# Side-chain chemistry at a nanobody interface with an SRPBCC domain protein

A surface that mixes hydrophobic side chains with acidic groups and exposed backbone poses a chemical problem: a binder must cover the nonpolar parts without leaving polar groups stripped of water and unpaired. The site examined here, on an SRPBCC domain-containing protein from a Betaproteobacteria bacterium, was such a surface.

Target sequence: MILARVFDAPRELMWKLWTEREHIGKWWGPKGFTLPGCEMDFRPGGTYRFVMRGPDGLDNPFHGVYREIVRNERIVFTAILDELPGHELLTTVTFADEGGKTKLTVRQTTPPGEAGRGQNQGWSETLARLADLAAEETKHGRRK

Starting nanobody (VHH) sequence: EVQLVESGGGLVQAGGSLRLSCVASGINLFINPLAWYRQPPGNERDWVATILFYKTRYADSVKGRFTVSRDNAKNTLYLQMNSLEPEDTATYYCWDYRNEIWGQGTLVTVSS

Folding the sequences together gives this model.
């Protein structure tokens, strides 16, 4: 799967929203999902553990490792659903400057069939939530 | 347009089996938490089972007898009901948690 979206925000803000625990819980997940669990050691070789809660109240824990971090440019990380420990997904996120905006690209290992279509829909919705947060941060964006 | 249509209800003897179907339109079955509920005559709707991603949950009253599943190619949710008891008599509904939409229901009657 590859999804790209241009955000009306600078790379530095988009990086912050992806890499700081304070922000990730506000946008991570498909529409109607929340993130009650968010632990991250954001460094190369660091681990993370997220818990997504669906609108049904069911928790969906997953974990992984940050394989590569290039500040403001790229994050590469793995994801393993706790209920599928033999199935590892690889995600690459890139942040490209486009005239003061950010072209953000997500590349992720794609399962076959409806699960892959659901993954694509889930990321599209997740990036829409991220766009809403980025717009809010820019509007209330007390430049510091 | 989001729509859920249940089918497969009918009259069955106690100890029998029945499979219900819920055909979904306008949603992806993997990303949408879907559930079966049932409404016994004169009572409120009770939760039966939920499926999301790879996880299923069941009400205690149906564990070991009922199995929820889905067929992604047909965009259909199923409820396999085994070892049916008269107290399983109800109108069965599918529910989409994300869009907050009910189907119209399918009646199951279990006779002794």
């Amino acid at each position: 799967m590859i999804l790209a979206r241009v955000f009306d925000a600078p790379r530095e803000l988009m990086w912050k929203l992806w890499t700081e625990r304070e922000h990730i819980g506000k946008w991570w997940g498909p529409k109607g999902f929340t993130l009650p669990g968010c632990e991250m050691d954001f460094r190369p070789g660091g681990t993370y553990r997220f818990v997504m809660r669906g609108p049904d109240g069911l928790d969906n824990p997953f974990h992984g490792v940050y394989r590569e971090i290039v500040r403001n440019e790229r994050i590469v990380f793995t994801a393993i659903l706790d209920e599928l420990p033999g199935h590892e997904l690889l995600t690459t996120v890139t942040f490209a400057d486009e005239g003061g905006k950010t072209k953000l690209t997500v590349r992720q290992t794609t399962p076959p069939g409806e699960a892959g279509r659901g993954q694509n829909q889930g990321w599209s919705e997740t990036l829409a939530r991220l766009a809403d947060l980025a717009a809010e941060e820019t509007k209330h964006g007390r430049r510091k | 347009e989001v729509q859920l249509v249940e089918s497969g209800g009918g009259l069955v003897q106690a100890g029998g089996s029945l499979r219900l179907s819920c055909v979904a339109s306008g949603i992806n079955l993997f990303i949408n938490p879907l559930a079966w509920y049932r409404q016994p005559p004169g009572n409120e709707r009770d939760w039966v089972a939920t499926i999301l991603f790879y996880k299923t949950r069941y009400a205690d009253s149906v564990k070991g007898r009922f199995t929820v599943s889905r067929d992604n190619a047909k965009n259909t949710l199923y409820l396999q009901m085994n070892s049916l008891e008269p107290e399983d008599t109800a109108t069965y509904y599918c529910w989409d948690y994300r869009n907050e939409i009910w189907g119209q229901g399918t009646l199951v009657t279990v006779s002794s």

All structures and changes in binding were computed, not measured. Residues are numbered sequentially along each chain, without an antibody numbering scheme.

In the starting model, the binder's CDR1 lay against target E114, A115 and Q121 and reached the loop carrying P55 and D56. CDR2 met the hydrophobic target residues F33, M52, L58, L81 and L84. Binder K55 and R98 formed salt bridges with target E83 and E125, respectively.

## Hydrophobic contacts of the three CDRs

In a word, the predicted binding of F30W/L52A was better than that of the starting design. In CDR1, F30 had rested on target A115, whereas the larger W30 lay against target E114 and G118. Glycine leaves its backbone exposed, which may suit a broad, flat indole ring. In CDR2, L52 had pressed on target F33, while A52 only grazed target D56, and binder P33 now reached target F33. Either added surface at position 30 or reduced crowding at position 52 could have helped. Both replacements were carried forward in the running best.

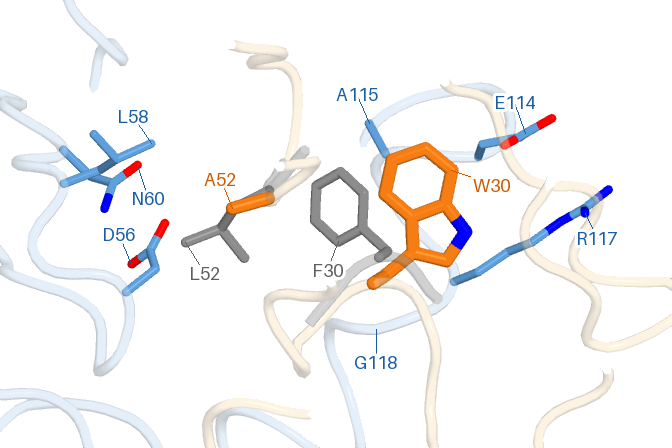
F30W/L52A near target D56, L58, E114, A115 and G118, with old side chains in gray, new ones in orange and target residues in blue. Throughout, dashed lines are the polar contacts of just the one model drawn; the text goes by what most predictions agree on, which may be fewer bonds.

P33G/Y97V was a loser for predicted binding, by a wide margin. Binder P33 in CDR1 and Y97 in CDR3 had both leaned on target P55 and D56. The variant could not be placed reliably on the target, so its contacts were unknown. Glycine frees a backbone that proline restrains, and valine lacks the reach of tyrosine, so the pair may have removed two supports from the same target loop. Neither replacement was kept.

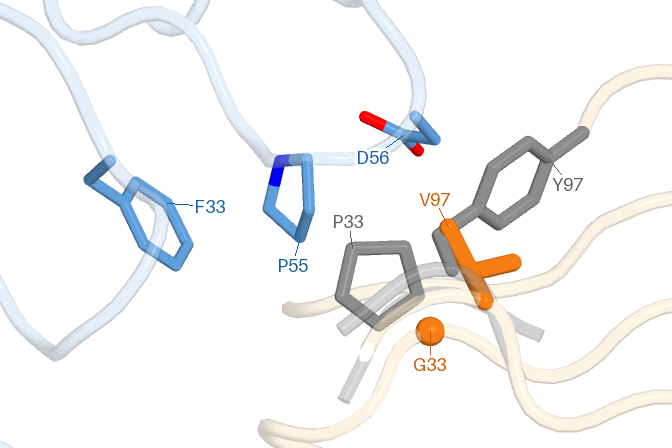
P33G/Y97V beside target F33, P55 and D56.

After F53W, the binder showed a predicted gain in affinity over the running best. F53, in CDR2, had contacted target F33, M52 and N60. W53 left target F33, retained the other two, reached target L81 and A115, and formed a hydrogen bond to the A115 backbone. Nearby, binder Y54 gained a hydrogen bond to target E83. Tryptophan offers both a larger nonpolar face and an NH donor, a plausible match for a patch where hydrophobic side chains adjoin accessible backbone. W53 joined the running best.

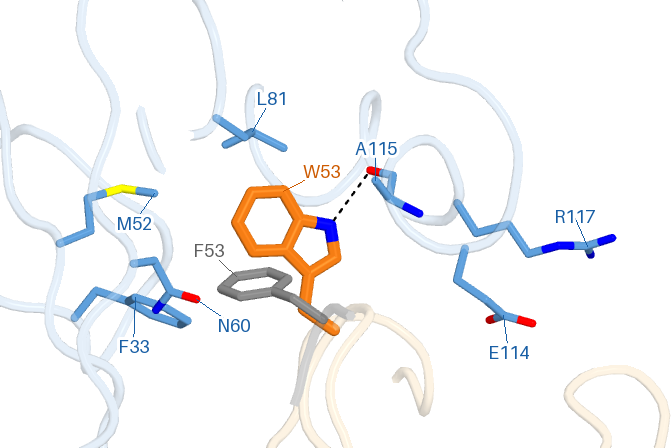
F53W among target F33, M52, N60, L81 and A115.

## Helical residues and the neighboring hydrophobic patch

The one-word prediction for I31T/R57K was better. In CDR1, I31 had touched target G118 and Q121; T31 kept the Q121 contact and hydrogen-bonded to target E125. Threonine is branched like isoleucine but carries a hydroxyl that can donate to a carboxylate. In CDR2, K57 preserved the contact of R57 with target L58 but lost its salt bridge to target D56. The new hydrogen bond seemed the likelier benefit, although this variant did not separate the two replacements. Both were carried forward.

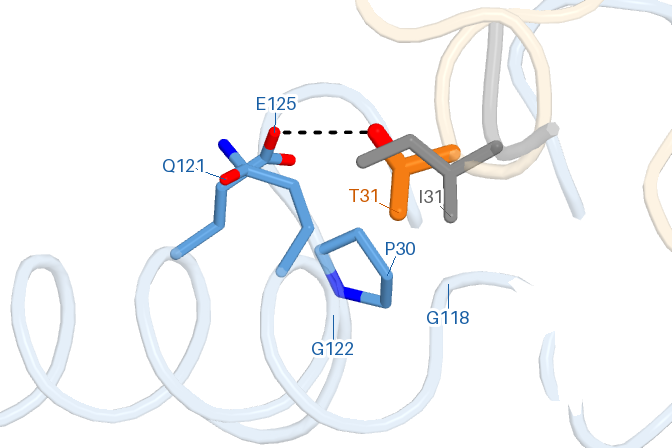
I31T beside target G118, Q121 and E125.

W53F/Y97F emerged as a heavy loser for modelled binding and was discarded. Binder F53 returned to target F33 and kept N60, but gave up M52, L81 and the hydrogen bond to A115. A salt bridge between binder framework residue R70 and target E114 also disappeared. Binder F97 covered target P55 and D56 just as tyrosine had. Together with the earlier gain from F53W alone, this pointed to the missing indole as the main cost.

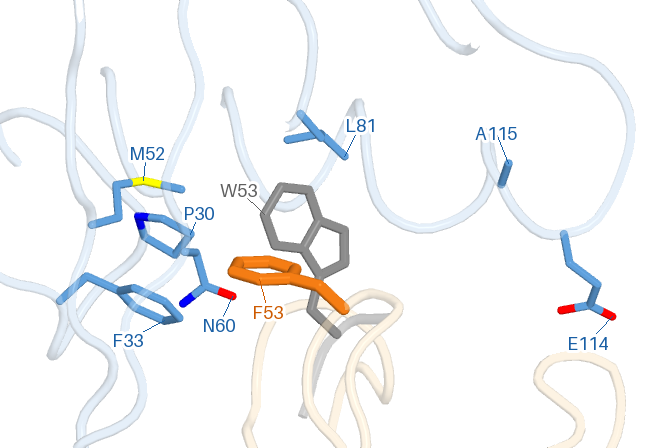
W53F with target F33, M52, N60, L81 and A115.

With T31I/Y97F, the binder lost predicted affinity relative to the running best. Binder I31 lay against target G118, Q121 and G122, but had no hydroxyl to offer target E125. Binder F97 again retained the contacts with target P55 and D56. Nonpolar packing at position 31 thus appeared to be a poor exchange for the hydrogen bond, and the running best stood.

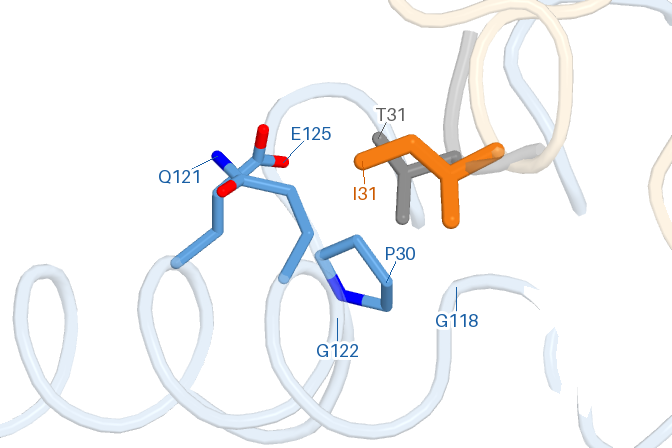
T31I near target G118, Q121, G122 and E125.

T31I/R98Q was, in a word, worse in computed binding. Binder I31 contacted target P30, G118 and Q121, again without the bond to E125. In CDR3, Q98 preserved the hydrogen bond that R98 had made to the backbone of target K31, but the neutral amide could not replace its salt bridge with target E125. That glutamate therefore lost two partners at once, a likely reason for the decline. The variant was set aside.

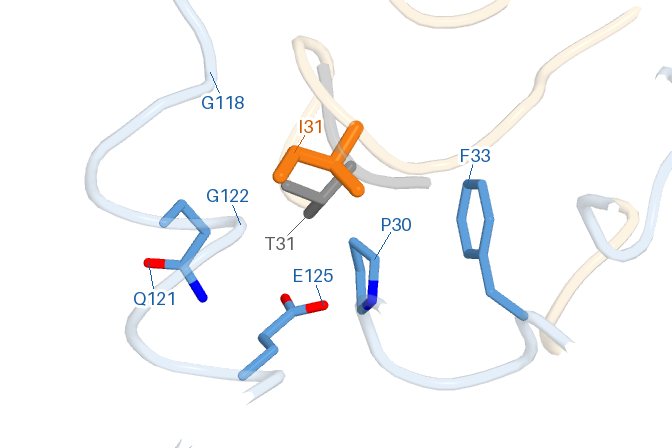
T31I with target P30, G118, Q121 and E125.

## Contacts around the target loops

The predictions made A52L/R98Q a decisive loser for binding the target. Binder A52 had only skimmed target D56 and L58, whereas L52 pressed on target F33. Binder Q98 again held the target K31 backbone without bridging to E125. The nanobody shifted on the site, and its T31 lost the hydrogen bond to target E125 as well. Added bulk and lost charge may both have unseated it, and neither replacement was retained.

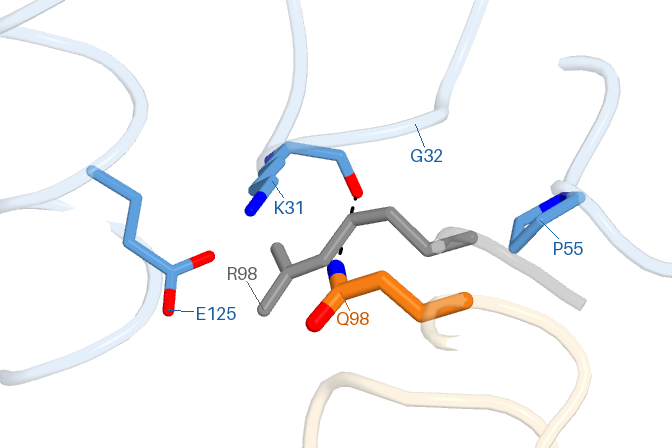
R98Q near target K31, G32, P55 and E125.

After P33G/A52G, modelled affinity fell below that of the running best. Binder P33 had rested on target P55 and D56, but G33 merely brushed D56. Binder G52, like alanine, made only marginal contact with target D56 and L58. The unchanged binder T31 lost its hold on target Q121 and E125, suggesting that the proline may help to position its CDR1 neighbors, although added flexibility in CDR2 could also have contributed. Both glycines were rejected.

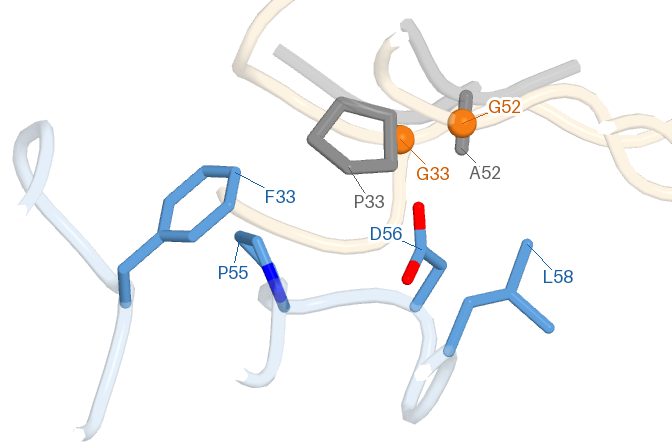
P33G/A52G beside target F33, P55, D56 and L58.

Put briefly, predicted binding for T31V/P33L was far worse, and the running best was unchanged. No dependable arrangement of the complex emerged, so contacts could not explain the result. Valine resembles threonine in shape but cannot hydrogen-bond to target E125. Leucine lacks the backbone constraint of proline and may have been too bulky beside target P55 and D56.

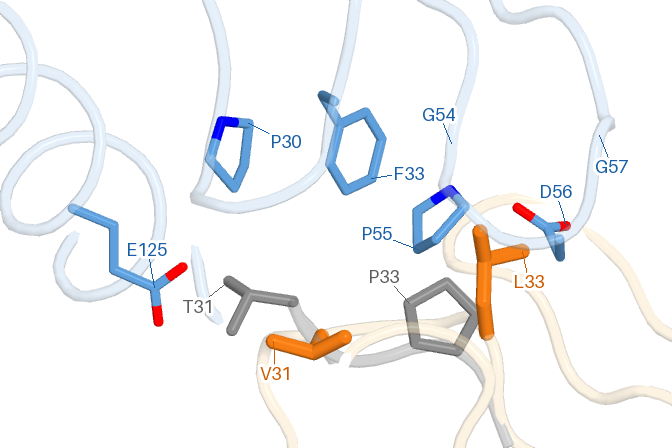
T31V/P33L laid onto the pose of the running best, near target F33, P55, D56 and E125.

## CDR2 and the region around target E83

Y54M/R98G counted as a major loser for computed binding and was dropped. Binder Y54 had spanned target L81, E83, L84, E114 and A115, with a hydrogen bond to E83. The narrower M54 reached only target N60, L81 and A115. Binder G98 hardly contacted target P55 and lost both polar links of the arginine, to target K31 and E125. Binder W53 also lost its hydrogen bond to target A115. Two separate parts of the interface had apparently weakened, and their shares of the loss could not be assigned.

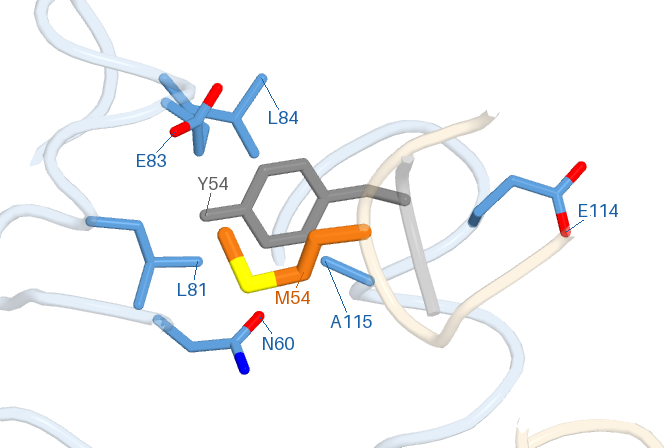
Y54M among target N60, L81, E83, L84, E114 and A115.

After T31A/Y54S, the binder showed a large predicted loss in affinity relative to the running best, which was retained. The variant's placement was too uncertain to interpret. Alanine removed the hydroxyl that had engaged target E125. Serine kept a hydroxyl at position 54, but was probably too short to reach target E83 and had no ring to cover target L81 and L84.

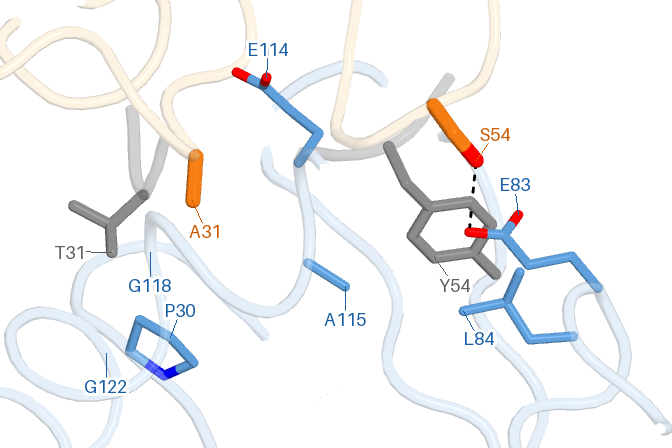
T31A/Y54S with target E83, L84, E114, G118 and G122.

The short verdict on K55S/R98Q was far worse predicted binding. Binder K55 had formed a salt bridge with target E83 and hydrogen bonds to target N60 and the D59 backbone, a network that serine is unlikely to span. The model gave no trustworthy pose for the variant. Removing two positive charges that had paired with target E83 and E125 plausibly cost much of the attraction to this acidic site, and neither replacement was adopted.

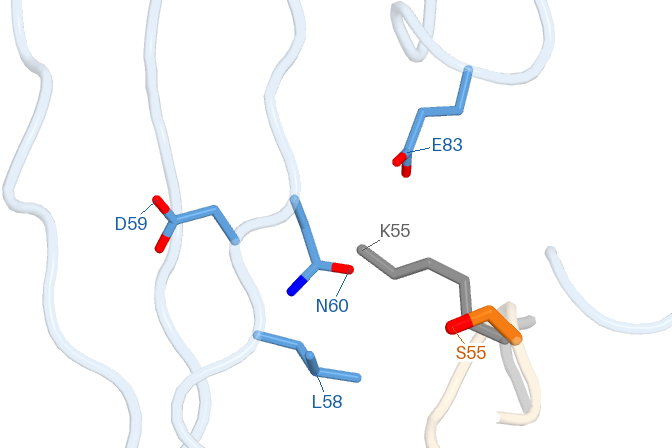
K55S laid onto the pose of the running best, beside target L58, D59, N60 and E83.

## Positions facing target D56

A52L alone was a loser for predicted binding, and a severe one. Leucine exchanged the faint contacts of alanine with target D56 and L58 for packing against target F33. Elsewhere, binder W30 traded target R117 for A115, and binder T31 lost its hydrogen bond to target E125, both as in A52L/R98Q. The larger side chain apparently gained a local contact by disturbing more valuable ones. Alanine was kept, and the result suggested that L52A had contributed to the first variant's gain.

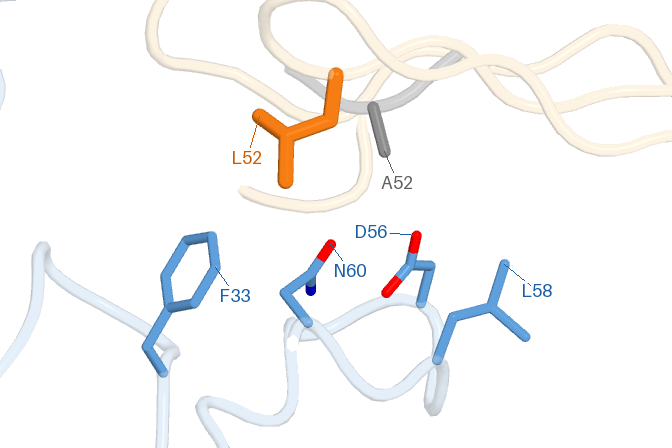
A52L near target F33, D56, L58 and N60.

With Y97F alone, the binder showed approximate parity in predicted affinity with the running best. Both rings lay against target P55 and D56, so the tyrosine hydroxyl appeared dispensable. This supported attributing the earlier losses of W53F/Y97F and T31I/Y97F mainly to W53F and T31I. Y97 remained in place.

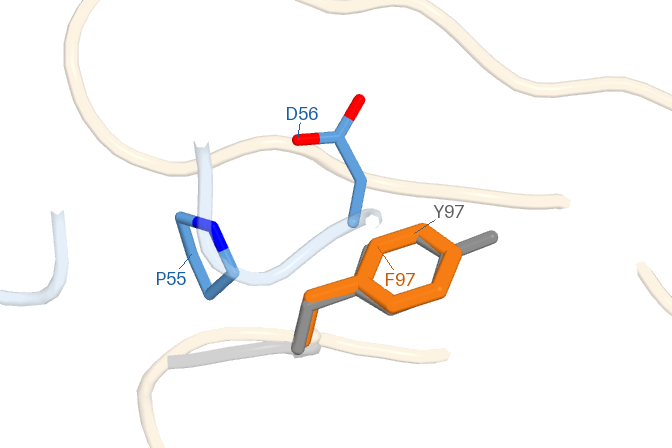
Y97F against target P55 and D56.

## What the predictions favor at this site

The best design overall was F30W/I31T/L52A/F53W/R57K. Its predicted binding was far better than that of the start, and its interface was modelled with confidence.

Final sequence: EVQLVESGGGLVQAGGSLRLSCVASGINLWTNPLAWYRQPPGNERDWVATIAWYKTKYADSVKGRFTVSRDNAKNTLYLQMNSLEPEDTATYYCWDYRNEIWGQGTLVTVSS

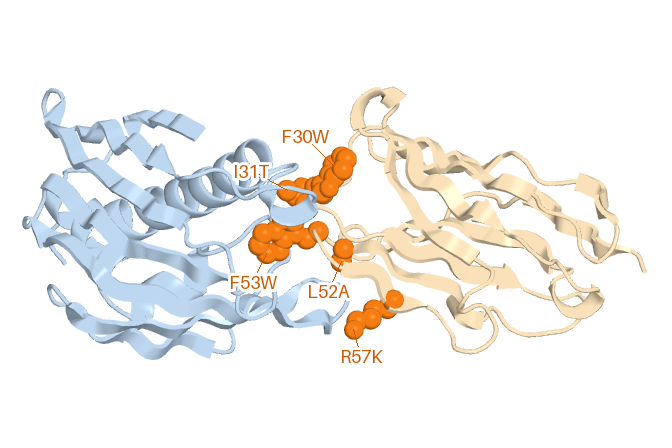
The final complex, with the target in pale blue, the binder in pale orange and side chains that differ from the start as orange spheres.

The clearest predicted preferences were for tryptophan at binder position 53, covering target M52 and L81 while bonding to the A115 backbone; a small alanine at position 52; and threonine at position 31, donating a hydrogen bond to target E125. Evidence from paired replacements also favored a rigid proline at 33, tyrosine at 54, and long, positive side chains at 55 and 98 facing target E83 and E125. Either tyrosine or phenylalanine served at 97. Binder W30 and K57 belonged to the best design, but neither was tested alone.

The predictions argued against leucine at 52 and against combinations that introduced glycine into the loops, removed aromatic rings or left the target's glutamates without partners. Overall, they favored side chains that combine packing with a well-placed polar bond, with little enough bulk beside them to let those bonds form.